Researcher: The target is the PhiH1 repressor-like protein from Halobacteria, possibly just one domain of it, and the binder is an 83-residue minibinder.

Target sequence: MSTAEPIMDADDMRDADWAILEVLREGRANAPLIAEQAGYSAQYVRERLGRLKQDDIVEPLGHGMYAINPEEIPNREDGDA

Starting binder sequence: NNLSETVRVIGKAEFDFLDKKGNPIREIVWFMKTIPKSEKDKAEEIAYNMAESIREEVAKEYGVKEEDIKPSYKVNIIEEVKQ

This is the structural model for those sequences.
């Protein structure tokens, strides 16, 4: 496991990424469920999940399920106001 | 008639168990699957089987036996809205 190479920071996060993470805060979920709850298409959610996975912000768990890695989530409040 | 050919099955499971140290753990699992409307009668079985597969994975993560995880399931079936 590598913790040294997250590429995304808060400025790289899209609104959809934050919405995906909000859904996953409740528990593990698959892409269709995430799309329904977040209000985006399943195709877009899968694309964003792939990007979030690449940076270890989410972890695929099998059976199409994802969970967040809380230590990898960018601090939403880190930027200058 | 073929105005709506699919239904959506939403499953939510709560897994309650003790970890190896005896601490109470609650894991929430939430998923959706689209199935043919003709298979609507299988919706609960489909959700149950998926939740059981995830329960097995949770057991592995925590190093406990699957049978020691007490599940609670909620299954909702959503039909597509027709015009």
């Amino acid at each position: 496991m590598s913790t040294a190479e997250p590429i995304m920071d808060a400025d790289d996060m899209r609104d959809a990424d934050w919405a995906i993470l909000e859904v996953l805060r409740e528990g593990r979920a698959n892409a269709p469920l995430i799309a329904e709850q977040a209000g985006y298409s399943a195709q877009y959610v899968r694309e964003r999940l792939g990007r979030l996975k690449q940076d270890d912000i989410v972890e695929p768990l099998g059976h199409g399920m994802y969970a967040i890695n809380p230590e990898e989530i960018p601090n939403r409040e880190d930027g200058d106001a | 008639n073929n105005l709506s050919e699919t239904v959506r099955v939403i499953g939510k499971a709560e897994f309650d168990f003790l970890d190896k140290k005896g601490n109470p753990i609650r894991e929430i699992v939430w998923f959706m699957k689209t199935i043919p409307k003709s298979e609507k009668d299988k919706a609960e079985e489909i959700a149950y089987n998926m939740a059981e597969s995830i329960r097995e994975e949770v057991a592995k993560e925590y190093g406990v036996k699957e049978e020691d995880i007490k599940p609670s399931y909620k299954v909702n079936i959503i039909e597509e809205v027709k015009q």

Where do they meet?

Modeller: The site spans the target's helical V23, E26, P32, L33 and E36, the loop from G27 to N30, and a patch formed by L61, H63 and M65. The binder's second strand pairs with that loop, and its helix lies over the patch. Every structure here is a computational estimate, as is every gain, loss or neutral effect.

Researcher: In the first round, do the binder edits E27A, F31Y and E57K make the association less stable?

Modeller: Yes, it is predicted to become less stable, so the starting design stays. On the second strand, A27 loses the salt bridge to target R28, while Y31 packs more closely on target N30 and M65. In the helix, K57 only grazes target L61. The lost bridge is a plausible cause, but no edit is isolated.

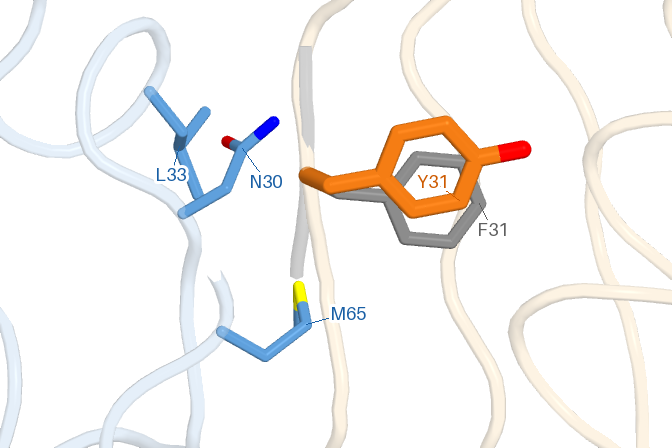
Binder edit F31Y near target N30, L33 and M65, with the old side chain gray, the new one orange and target residues blue. Throughout, dashed lines are the polar contacts of just the one model drawn; the text goes by what most predictions agree on, which may be fewer bonds.

Researcher: Will I28T let the binder engage the target more strongly?

Modeller: No, about as strongly in the prediction, and it is not kept. Threonine gives up isoleucine's packing on target E26 but retains the contact with G27 and the backbone hydrogen bond to R28, which needs no particular side chain.

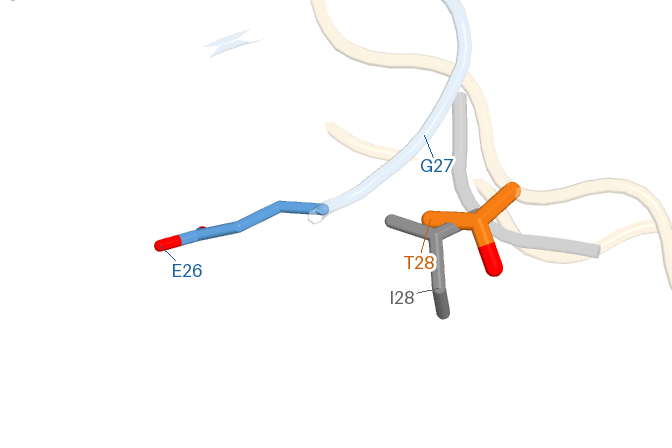
Binder edit I28T beside target E26 and G27.

Researcher: Do F31Y, S53A and I54K disrupt the association?

Modeller: Yes, the predicted association is severely disrupted, and all are discarded. Binder S53 originally rests on target H63, and I54 on M65. The variant cannot be placed reliably, so its contacts are unknown. Putting charged lysine against a nonpolar methionine may be costly, but that is a guess.

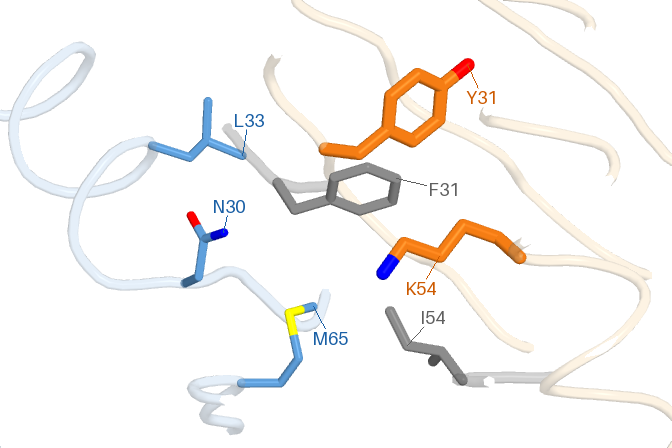
Binder edits F31Y and I54K with target N30, L33 and M65.

Researcher: Does V29A make the association less stable?

Modeller: No, it is predicted to become more stable, making this the best design so far. Alanine packs on target R28 as valine does. Next door, binder W30 gains a backbone hydrogen bond to target N30 and leaves V23. The smaller side chain may let the strand settle against the loop.

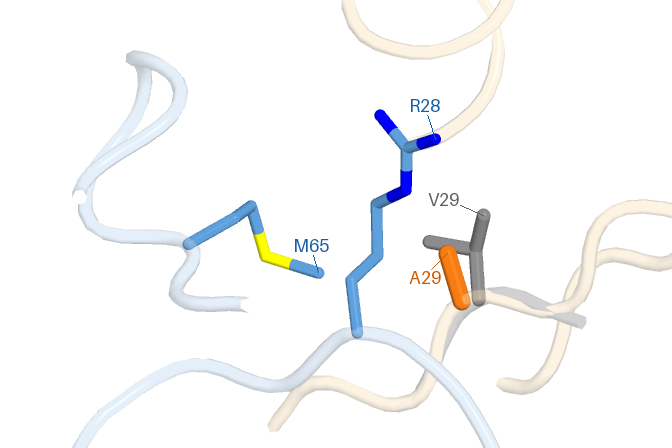
Binder edit V29A near target R28 and M65.

Researcher: With A29 in place, will I28L give stronger engagement?

Modeller: No, modelled engagement is about the same, so I28 stays. Leucine trades packing on target G27 for E26 and keeps the backbone bond to R28. As with threonine, side-chain shape seems secondary here.

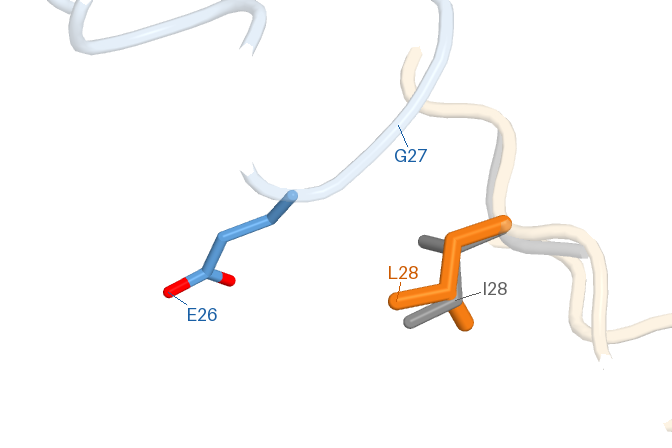
Binder edit I28L beside target E26 and G27.

Researcher: Does E27R disrupt the association?

Modeller: Yes, disruption is predicted, and the edit is dropped. The salt bridge with target R28 gives way to neighbouring positive charges, so attraction probably turns into repulsion.

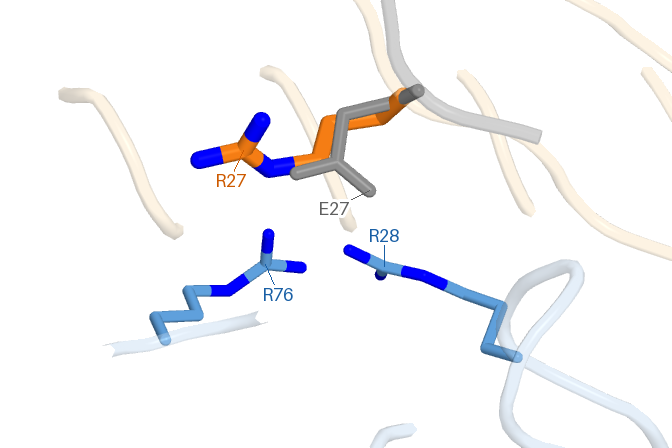
Binder edit E27R with target R28 and R76.

Researcher: Does E27Q make the association less stable?

Modeller: No, computed stability is about the same, and E27 stays. Glutamine replaces the salt bridge with a hydrogen bond to target R28. That arginine apparently accepts a neutral polar partner as well as an acid.

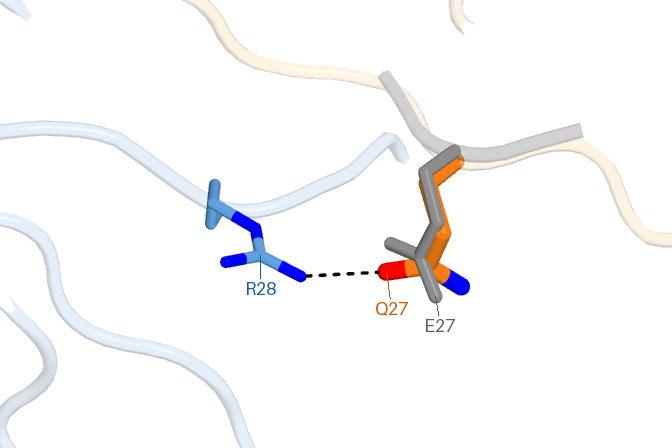
Binder edit E27Q beside target R28.

Researcher: Will K12R, K33L and M50F let the binder engage more strongly?

Modeller: Yes, more strongly by prediction, and all three enter the best design so far. In the helix, M50 only brushes target N30, whereas F50 packs on H63 and M65, both good partners for an aromatic ring. Binder L33 makes a faint new contact with target N30, and position 12, on the first strand, has no stable contact before or after. Binder W30 loses its backbone bond to target N30. The new packing could explain the gain, though the edits share the credit.

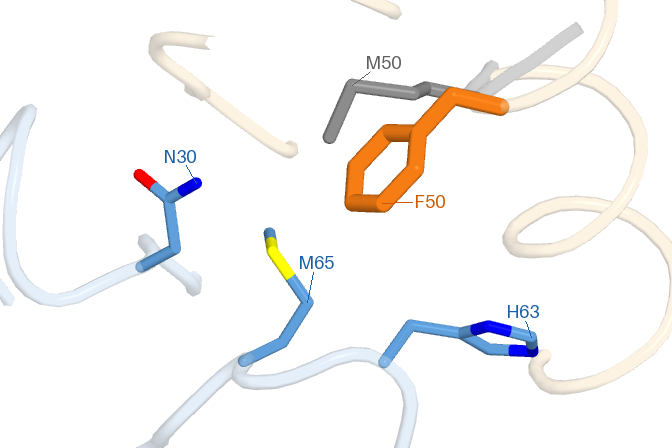
Binder edit M50F near target N30, H63 and M65.

Researcher: From there, do E27Q, I28Y and F50E disrupt the association?

Modeller: Yes, the modelled association suffers, so none is kept. Q27 again hydrogen-bonds to target R28, and Y28 keeps its backbone bond but leaves G27. E50 loses M65 and hardly reaches H63, while binder W30 regains its bond to target N30. Since E27Q alone is neutral earlier, suspicion falls on the tyrosine or on the acid facing a largely nonpolar patch.

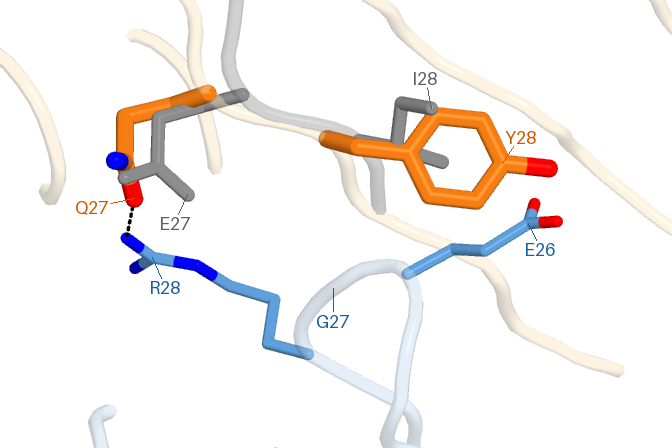
Binder edits I28Y and E27Q with target E26, G27 and R28.

Researcher: Do I28E, W30I and F31H make the association less stable?

Modeller: Yes, lower stability is predicted, and they are set aside. E28 loses the packing on target G27. I30 keeps target L33 and swaps Q37 for E26, H31 settles on M65, and binder I54 gains H63. The backbone bonds to target R28 survive. An acid near target E26 might be unfavorable, but these contacts give no clear explanation.

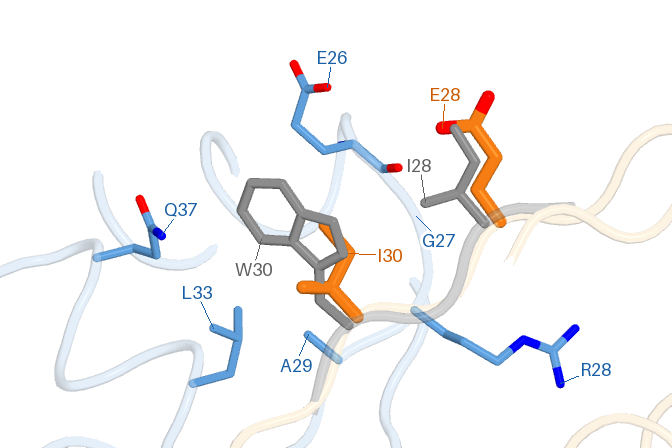
Binder edits W30I and I28E with target E26, G27, R28, A29, L33 and Q37.

Researcher: Will W30F, L33K and K60S strengthen engagement?

Modeller: No, it is expected to stay about as strong, so none carries forward. F30 keeps target L33 and the backbone bond to R28, exchanging Q37 for E26, G27 and A29. K33 loses the faint contact with target N30, and helix position 60 has no lasting contact either way. Tryptophan appears replaceable.

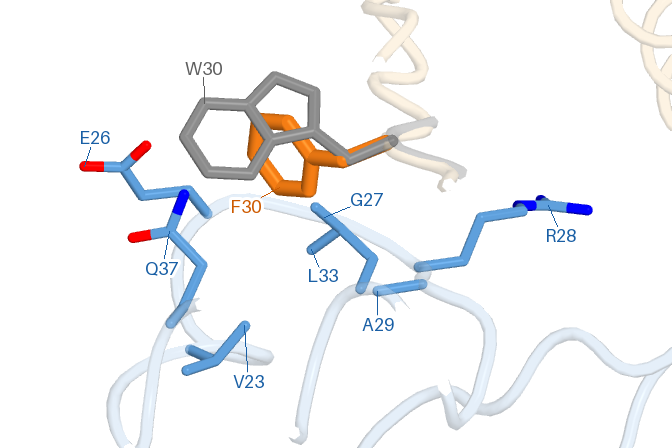
Binder edit W30F with target V23, E26, G27, R28, A29, L33 and Q37.

Researcher: Does A29Q disrupt the association?

Modeller: Yes, it is disrupted in the prediction, so A29 stays. Glutamine still packs on target R28, and binder W30 even recovers its backbone bond to target N30, so that bond alone does not ensure improvement. The contacts don't explain the decline, but alanine outdoing both valine and glutamine suggests limited room.

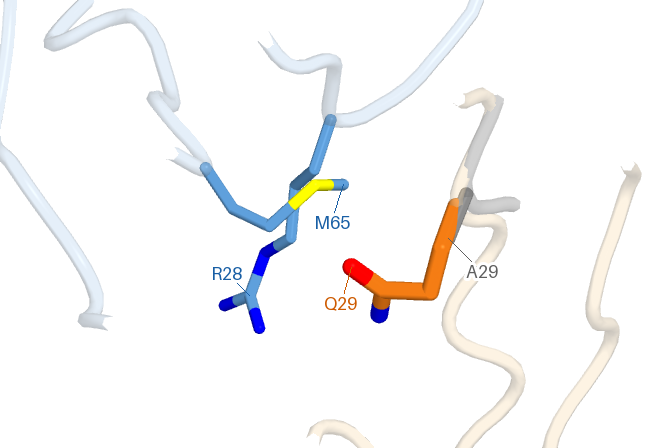
Binder edit A29Q near target R28 and M65.

Researcher: Does M32V, further along that strand, make the association less stable?

Modeller: No, predicted stability hardly changes, and M32 stays. Valine keeps the backbone hydrogen bond to target N30 and the packing on P32 and L33, but no longer reaches E36. Binder I10 moves onto target L33, perhaps compensating.

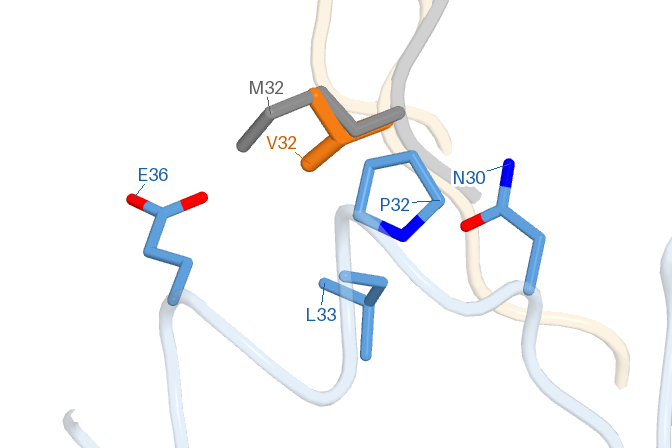
Binder edit M32V with target N30, P32, L33 and E36.

Researcher: Will I10M, E27D and E61K let the binder engage more strongly?

Modeller: No, about as strongly by the estimate, so none is adopted. On the first strand, M10 packs on target L33, which isoleucine only skims. D27 preserves the salt bridge to target R28 and packs against it. In the helix, K61 replaces another bridge to R28 with a like charge, but packs on R28 and L61 and pairs with target E59. Binder E57 gains target L61, while binder A29 leaves R28. Gains and losses may cancel.

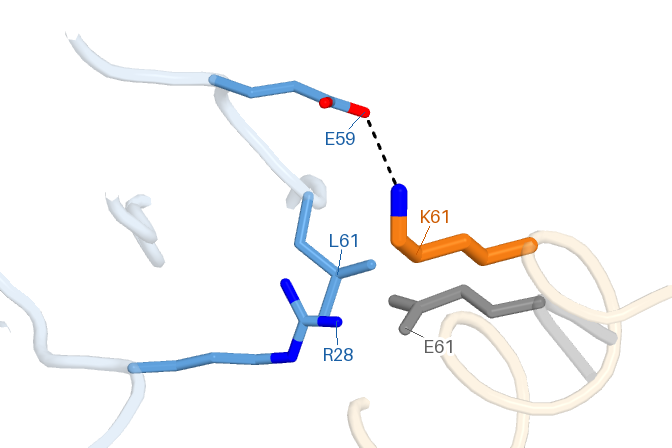
Binder edit E61K with target R28, E59 and L61.

Researcher: Do E27W, A29V and E61K disrupt the association?

Modeller: Yes, they are predicted to disrupt it and are not kept. W27 packs on target R28 and L61, V29 adds M65 to its R28 contact, and K61 again pairs with target E59. But R28 is left without its salt bridges, and position 29 returns to the less favored valine. Either could outweigh the extra packing.

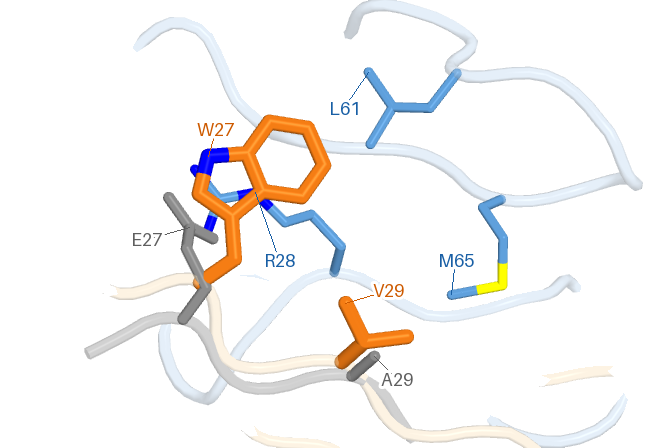
Binder edits A29V and E27W with target R28, L61 and M65.

Researcher: Does W30L make the association less stable?

Modeller: No, computed stability rises, and this becomes the best design so far. Leucine keeps target L33, trades Q37 for E26, and forms backbone hydrogen bonds with both R28 and N30. Binder I54 also gains target H63. Leucine may fit this surface while letting the backbone pair closely. Isoleucine and phenylalanine appear only alongside other edits, so they cannot be compared directly.

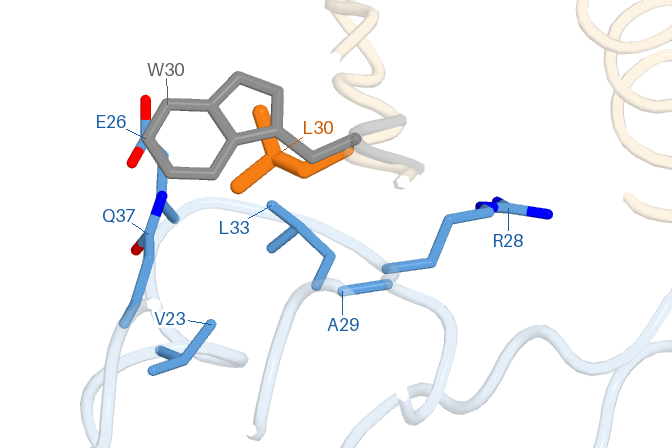
Binder edit W30L with target V23, E26, R28, A29, L33 and Q37.

Researcher: On that background, will I10V give stronger engagement?

Modeller: No, predicted engagement is about equal, so I10 stays. Both side chains just brush target L33, leaving little to gain or lose by removing a carbon.

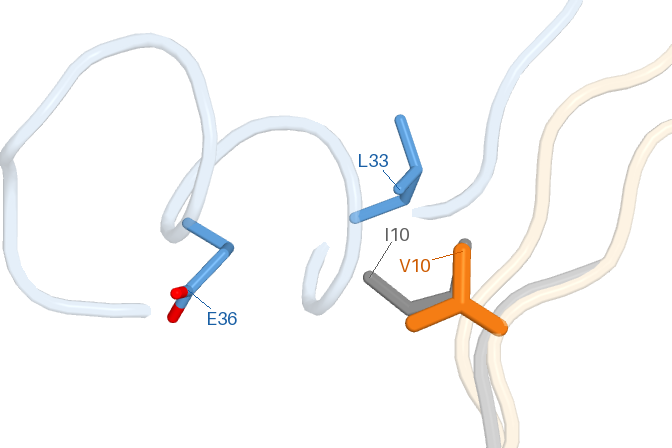
Binder edit I10V near target L33 and E36.

Researcher: Does F50L disrupt the association?

Modeller: No, the modelled association is essentially unaffected, and F50 stays. Leucine still packs on target H63 but loses M65, and binder I54 loses H63. A nonpolar side chain seems sufficient here, even without a ring.

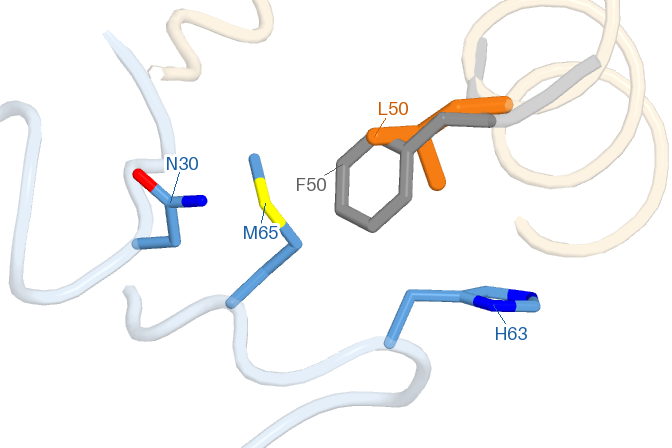
Binder edit F50L near target N30, H63 and M65.

Researcher: Which design is best overall?

Modeller: The one carrying K12R, V29A, W30L, K33L and M50F. It is predicted to be far better than the start, with a confidently modelled interface. In this structure binder R12 also forms a salt bridge with target E26, and binder E57 packs on target H63.

Final binder sequence: NNLSETVRVIGRAEFDFLDKKGNPIREIALFMLTIPKSEKDKAEEIAYNFAESIREEVAKEYGVKEEDIKPSYKVNIIEEVKQ

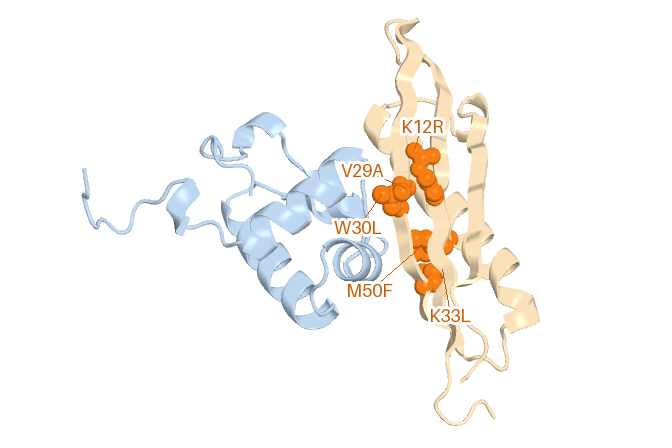
The final complex, with the target pale blue, the binder pale orange and side chains that differ from the start as orange spheres.

Researcher: So what does this target want from a binder?

Modeller: The predictions favor a strand whose backbone, at binder positions 28, 30 and 32, hydrogen-bonds to target R28 and N30. Along it, they favor small alanine at 29 and leucine at 30, against target E26 and L33. Isoleucine, leucine or threonine serves at 28, and methionine or valine at 32.

Target R28 is best met by an acid or glutamine at binder 27, with binder E61 as a further partner. Binder R8 and R12 complement target E36 and E26, though neither is tested alone. Over target H63 and M65, the favored helix presents phenylalanine or leucine at 50, together with S53 and I54.

The predictions argue against arginine at 27 and against valine or glutamine at 29. Less certainly, because the evidence comes from combined edits, they also discourage leaving target R28 without a polar partner or putting charges at binder 50 and 54.